The surface our binder covers on MoaE, a subunit of molybdopterin synthase from Methanothrix, runs from helices rich in charged side chains, across a proline, a tyrosine and a tryptophan, to a loop carrying a second tryptophan.

Here is the target: MISDSEIDLEEILGRSINPDYGAVVAFIGVVRADPGVLGMEVEAYDEAALEELKRIKEEAIARFGLSFVDVVHRKGRLLLGEVIVAVVCASSHRKEAFQACEYVIDELKRRVPMWKKELTEEGGRWVKGDA

And here is the starting minibinder, 87 residues long: SRDRLESFERMLESILEGGDDEVLLGLLFWLIEAHEREDDPEVRKIFADYRRAALEKISPDKREEFLASTEVVEDPDSGTKTYRIKR

Folding the sequences together gives this model.
């Protein structure tokens, strides 16, 4: 999911907790306080971004045997310390959940068409993405 | 791999066909990062081809914005020209 609204971590983690799932691994990315940075603006081409997210989740399920996977990524303007992305993976065993979470993060960064500007006192500037 | 090539082509073609000037400008910057991170020369070529197509489609004003924000550099592995964000 790509959202203009704050990510609700309790809701996302709550959906991952189920007696049939097992180990849960989550990655939470936040807007970092690098020197001169006041915030971030994230944009996406929603149609292609959602399609790539769907494919990445399907691949992770198939490769790692996940019981649950969810990805929520912010877009729009974010302040320092706001959550930009949450990736949650659940599997019967912790090794697969860790591997899947890393796979989803890496593929999201490589494949999902999202771009970021750091907001500074001098205005926005395009940056290399850290998802 | 061939699956990665097809996936990138599908995604990039969709954006190129459906994107307005703002989207195409964002795509150009995304392609800089994607090209830098990619080791597969066939995938790197796809990124270069779509960069050229996006530059041709985008309005002159946005093209100038991209070019003013970037510099041309030589890819050390292939020797081809690519772009880097100015500091």
């Amino acid at each position: 999911m790509i959202s203009d609204s704050e990510i609700d971590l309790e809701e996302i983690l709550g959906r991952s907790i189920n007696p049939d799932y097992g180990a849960v691994v989550a990655f939470i990315g936040v807007v970092r306080a690098d020197p001169g940075v006041l915030g971030m603006e994230v944009e996406a081409y929603d149609e292609a971004a959602l399609e790539e997210l769907k494919r990445i989740k399907e691949e992770a399920i198939a490769r790692f045997g996940l019981s649950f996977v969810d990805v929520v990524h912010r877009k729009g303007r974010l302040l320092l310390g706001e959550v930009i992305v949450a990736v949650v993976c659940a599997s019967s065993h912790r090794k697969e959940a860790f591997q899947a979470c890393e796979y989803v993060i890496d593929e999201l960064k490589r494949r999902v068409p999202m771009w970021k500007k750091e907001l500074t006192e001098e205005g926005g500037r395009w940056v290399k993405g850290d998802a | 791999s061939r699956d990665r090539l097809e996936s990138f082509e599908r995604m990039l073609e969709s954006i190129l066909e459906g994107g307005d000037d703002e989207v195409l400008l964002g795509l150009l910057f995304w392609l800089i990062e994607a090209h830098e991170r990619e080791d597969d020369p066939e995938v790197r070529k796809i990124f270069a081809d779509y960069r050229r197509a996006a530059l041709e489609k985008i309005s002159p004003d946005k093209r100038e914005e991209f070019l003013a924000s970037t510099e041309v550099v030589e890819d050390p592995d292939s020797g081809t020209k690519t772009y880097r964000i100015k500091r």

Every structure and binding effect you will meet is computed, not measured. All changes are made in the binder, and each variant is compared with its parent, the best design up to that point.

We begin with asparagine in place of both Glu33 and Ser69, and the computed outcome is strongly negative for binding. Glu33, on helix 2, rests against the target's Lys128 and Gly129 and hydrogen-bonds to that glycine's backbone, while Ser69, on helix 4, has no regular partner. The variant cannot be placed reliably, so we cannot blame either change.

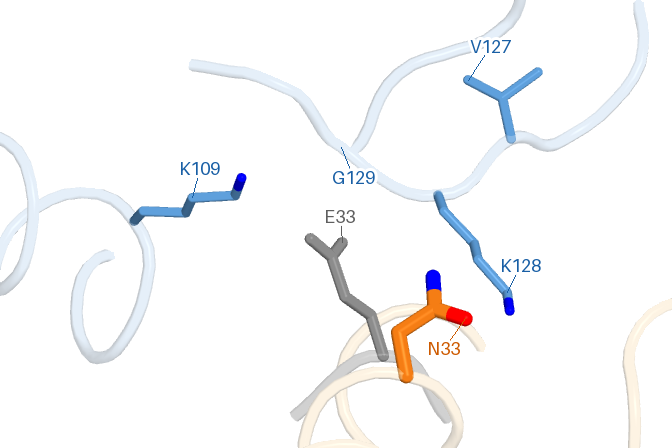
Asparagine in place of Glu33, overlaid on the parent's pose near target Lys128 and Gly129, with the old side chain gray, the new orange and the target blue. Dashes in these pictures mark polar contacts in a single prediction; the text follows the consensus of the predictions, so the two can differ.

With methionine in place of Leu31 and glutamate in place of Thr80, predicted affinity decreases relative to the parent. Neither position, on helix 2 and strand 2 respectively, holds onto the target before or after. The binder's Trp30 even gains contact with target Trp115, so the contacts leave this loss unexplained.

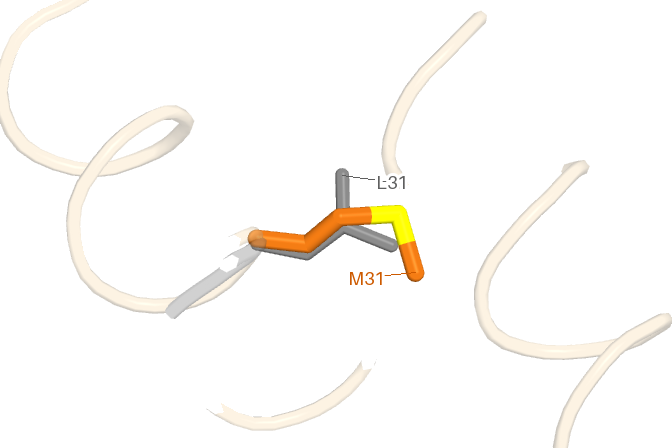
Methionine in place of Leu31, with no target residue near enough to draw.

Should the binder carry arginine in place of Ser7 and asparagine in place of Glu33, its affinity is expected to fall sharply. Ser7, on helix 1, only grazes the target's Glu52 and Arg111, and the variant has no dependable binding position. Asn33 has now appeared in two large losses, though never alone.

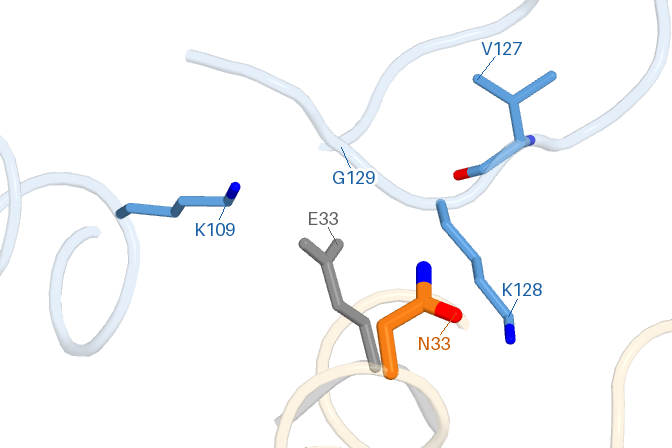
Asparagine in place of Glu33, superimposed on the parent's pose beside target Val127, Lys128 and Gly129.

Introduced by itself, asparagine in place of Ser69 is a predicted improvement for binding. Where serine has no lasting contact, asparagine lies against the target's Trp126, plausibly because the longer side chain can reach that broad ring. This variant becomes the parent.

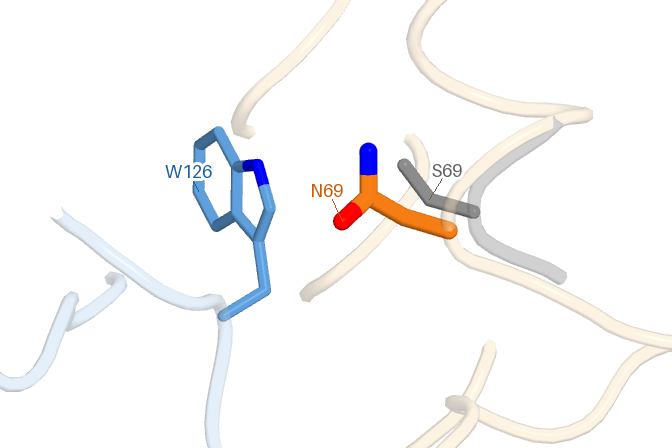
Asparagine in place of Ser69, beside target Trp126.

Computed against that new parent, asparagine in place of Glu33 with isoleucine in place of Lys81 is positive for binding. Asn33 keeps the backbone hydrogen bond to target Gly129, adds one to Val127, and removes a negative charge near the target's Asp130, although binder Glu36 loses its salt bridge to target Lys128. Notice that only Ile81 separates this variant from our first. It evidently matters in this combination, yet position 81, on strand 2, makes no steady target contact, so any help is presumably indirect. We carry both changes forward.

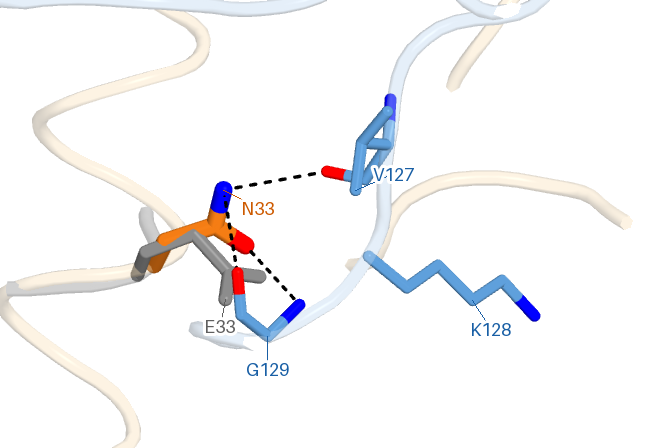
Asparagine in place of Glu33, with target Val127, Lys128 and Gly129.

For the variant with isoleucine in place of Phe29, modelled affinity drops far below the parent's. Phe29, on helix 2, presses against the target's Trp126, and without it no convincing complex emerges. A short, branched side chain probably cannot reproduce the contact between two aromatic rings.

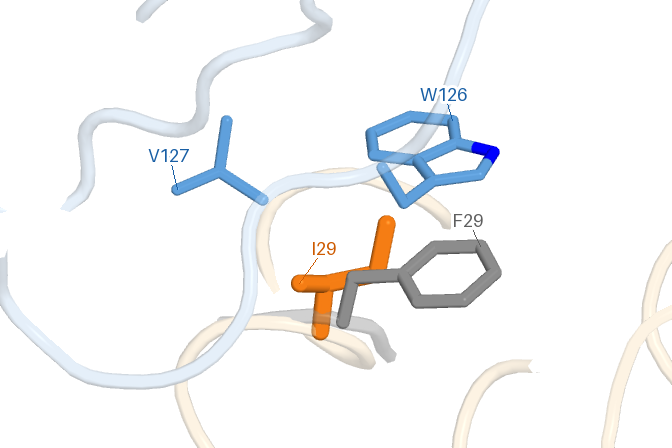
Isoleucine in place of Phe29, laid onto the parent's pose near target Trp126 and Val127.

Should isoleucine stand in place of both Arg4 and Arg10, predicted affinity falls steeply. These helix 1 arginines sit near the target's Arg110 and Arg55 respectively, so you might expect relief from repulsion. Ile4 meets target Arg111, Ile10 has no stable partner, and the binder's Ser7 and Phe8 pick up contacts. None of that accounts for the loss.

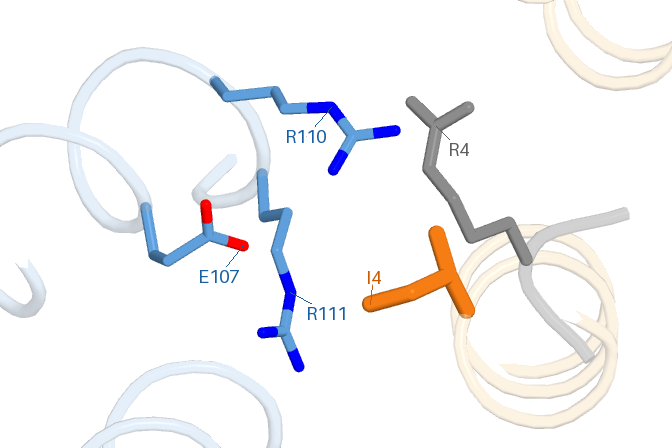
Isoleucine in place of Arg4, with target Glu107, Arg110 and Arg111.

Introduced together, asparagine in place of Ser7 and lysine in place of Phe8 are about neutral for computed binding. Asn7 settles against target Arg55, while Lys8 gives up the phenylalanine's contact with target Arg111. The binder's Arg4 gains salt bridges to the target's Glu59 and Glu107 but also nears its Arg111. Gains and losses may cancel, and the parent stays.

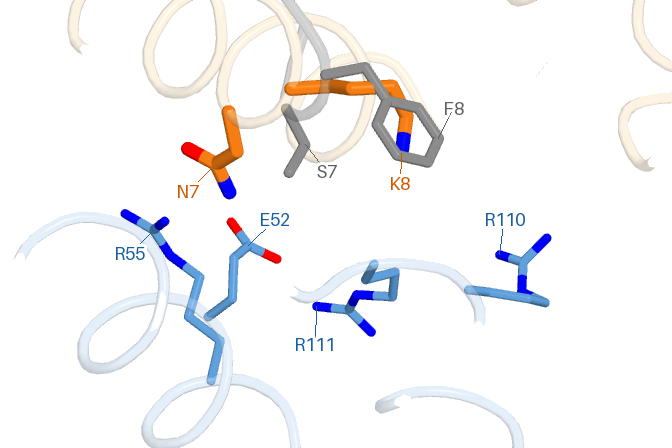
Asparagine in place of Ser7 and lysine in place of Phe8, with target Glu52, Arg55, Arg110 and Arg111.

Next is aspartate in place of both Glu38 and Glu65, and the calculation is strongly negative for binding. Glu38, in a loop, brushes target Arg110, and Glu65, on helix 4, brushes target Lys117 and Trp126. The shorter acids lose those touches, while binder Ser7 gains a hydrogen bond to target Glu52. Reach toward positive charges may matter, but such faint contacts hardly explain so large a drop.

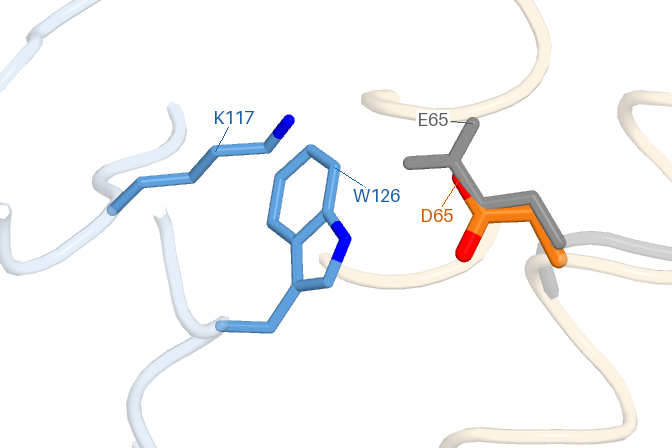
Aspartate in place of Glu65, with target Lys117 and Trp126.

With tyrosine in place of Val23, predicted affinity is greatly decreased. The valine, on helix 2, nestles against both Tyr45 and Trp115 of the target, whereas tyrosine keeps only Trp115. That suggests a site suited to a compact hydrophobic group.

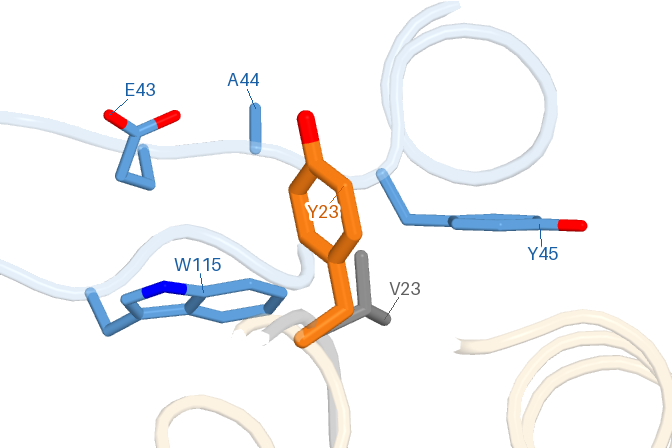
Tyrosine in place of Val23, near target Tyr45 and Trp115.

If the binder carries histidine in place of Arg10 and leucine in place of Ile85, its affinity is expected to fall a long way. His10 leaves the target's Arg55 and only skims its Glu51. On strand 2, Leu85 adds target Val127 to the existing contacts with Trp126 and Lys128. Binder Glu36 regains its salt bridge, but Asn33 loses its hydrogen bond to target Gly129. That bond or the missing arginine could be responsible.

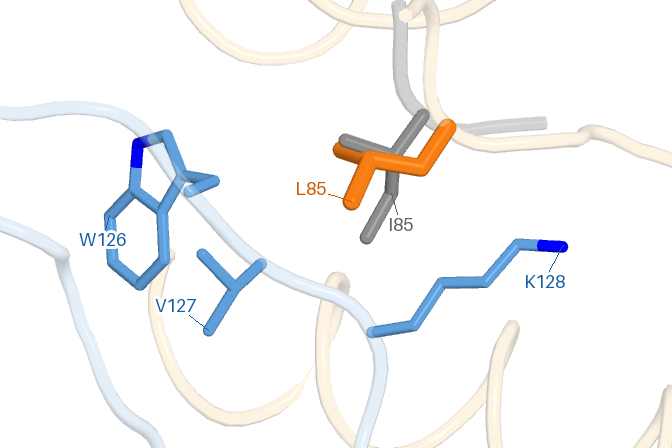
Leucine in place of Ile85, with target Trp126, Val127 and Lys128.

Tryptophan in place of Gly19, introduced with isoleucine in place of Gly26, is a major setback for modelled binding. Gly19, in a loop, lies just within reach of target Tyr45, and Gly26, on helix 2, of target Trp115 and Trp126. The variant's placement is uncertain. Added bulk may crowd these rings, or the loop may need glycine's flexibility.

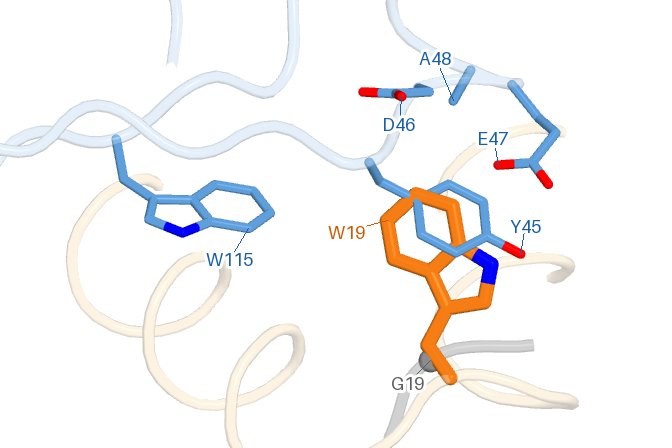
Tryptophan in place of Gly19, overlaid on the parent's pose near target Tyr45, Ala48 and Trp115.

Computed against the parent, tryptophan in place of Ser14 with phenylalanine in place of Gly19 is heavily negative for binding. Ser14, on helix 1, and Gly19 both lightly touch target Tyr45, and again no trustworthy arrangement results. Space there may be limited, though neither change is tested alone.

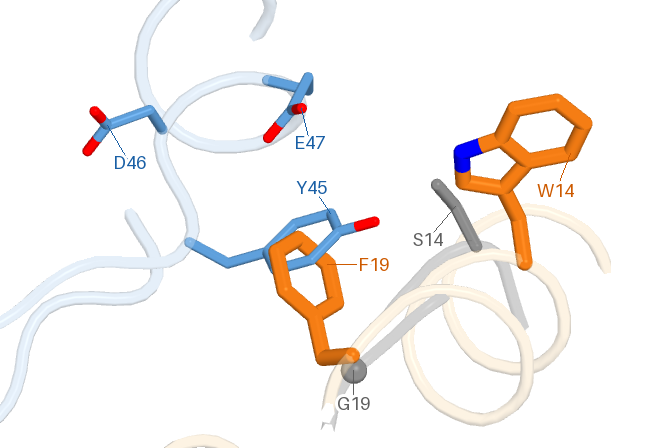
Tryptophan in place of Ser14 and phenylalanine in place of Gly19, laid onto the parent's pose by target Tyr45, Asp46 and Glu47.

In the variant with leucine in place of Phe29, predicted affinity is far lower than the parent's. The ring that meets target Trp126 is gone, and the binder again finds no reliable seat. Since leucine fares like isoleucine, hydrophobicity alone seems insufficient here.

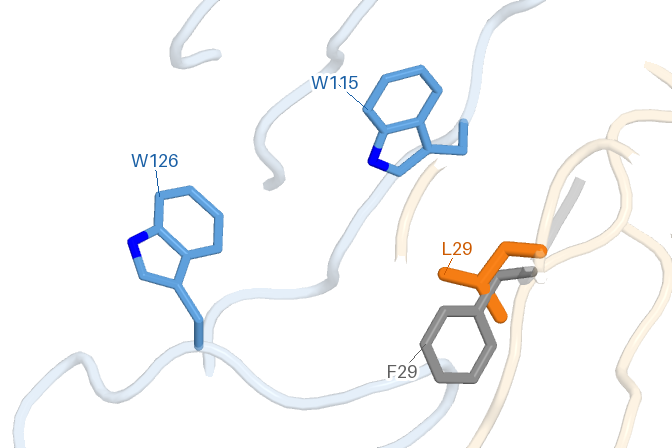
Leucine in place of Phe29, with target Trp115 and Trp126.

Should the binder carry alanine in place of Leu5 and glutamine in place of Arg87, its affinity is predicted to rise. Position 5, on helix 1, has no persistent target contact either way, and the terminal residue 87 trades a glancing touch on target Arg125 for one on Lys128. Shedding positive charge near these basic residues may help, but we cannot apportion the credit. Both changes enter the parent.

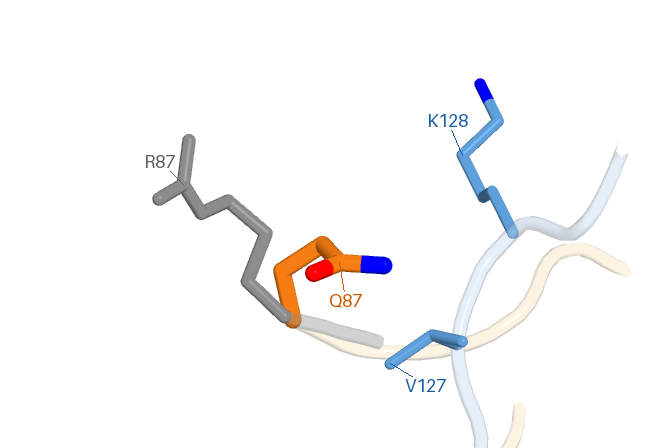
Glutamine in place of Arg87, with target Val127 and Lys128.

Introduced into this binder, arginine in place of Ser7 with alanine in place of Arg37 is roughly neutral for predicted binding. Position 7 goes from grazing target Glu52 to sitting near the like-charged Arg111, while binder Arg10 moves clear of target Arg55. On helix 2, Ala37 forfeits hydrogen bonds to the backbone of target Lys109 and Gly129, so those bonds appear dispensable or compensated. Neither change is kept.

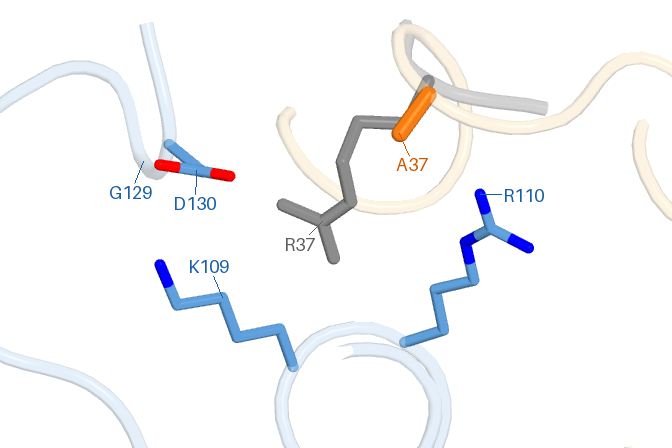
Alanine in place of Arg37, with target Lys109, Arg110, Gly129 and Asp130.

Our best design therefore carries Ala5, Asn33, Asn69, Ile81 and Gln87. It is predicted to bind far better than the start, through a confidently modelled interface.

Here is its sequence: SRDRAESFERMLESILEGGDDEVLLGLLFWLINAHEREDDPEVRKIFADYRRAALEKISPDKREEFLANTEVVEDPDSGTITYRIKQ

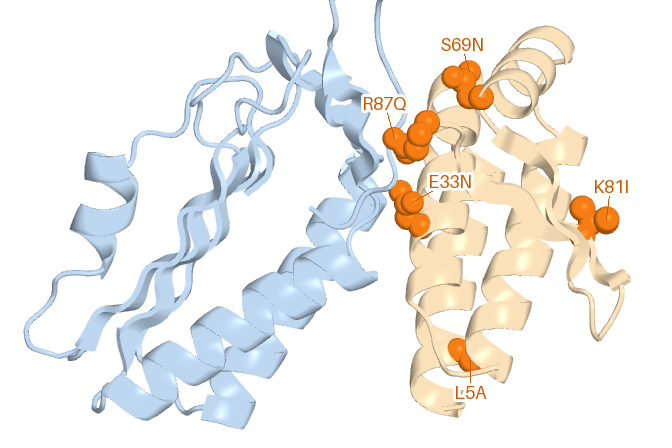
The whole final complex, with the target pale blue, the binder pale orange and side chains that differ from the start as orange spheres.

So what does this target want? Around its Trp126, the predictions favor an aromatic ring at binder position 29 and asparagine at 69, alongside the binder's Leu25 and Ile85. Against its Tyr45 and Trp115, they favor compact valine at position 23. The binder's hydrophobic Met11, Ile15 and Trp30 cover target Pro113, though no variant tests them. By the target's Gly129, a neutral hydrogen-bonding asparagine at 33 is favored only in designs that also carry Ile81.

The predictions argue against isoleucine or leucine at binder position 29 and tyrosine at 23. On the weaker evidence of paired changes, they also discourage bulk at 14, 19 and 26, shorter acids at 38 and 65, and replacing the binder's Arg10, however unfavorable its charge may look.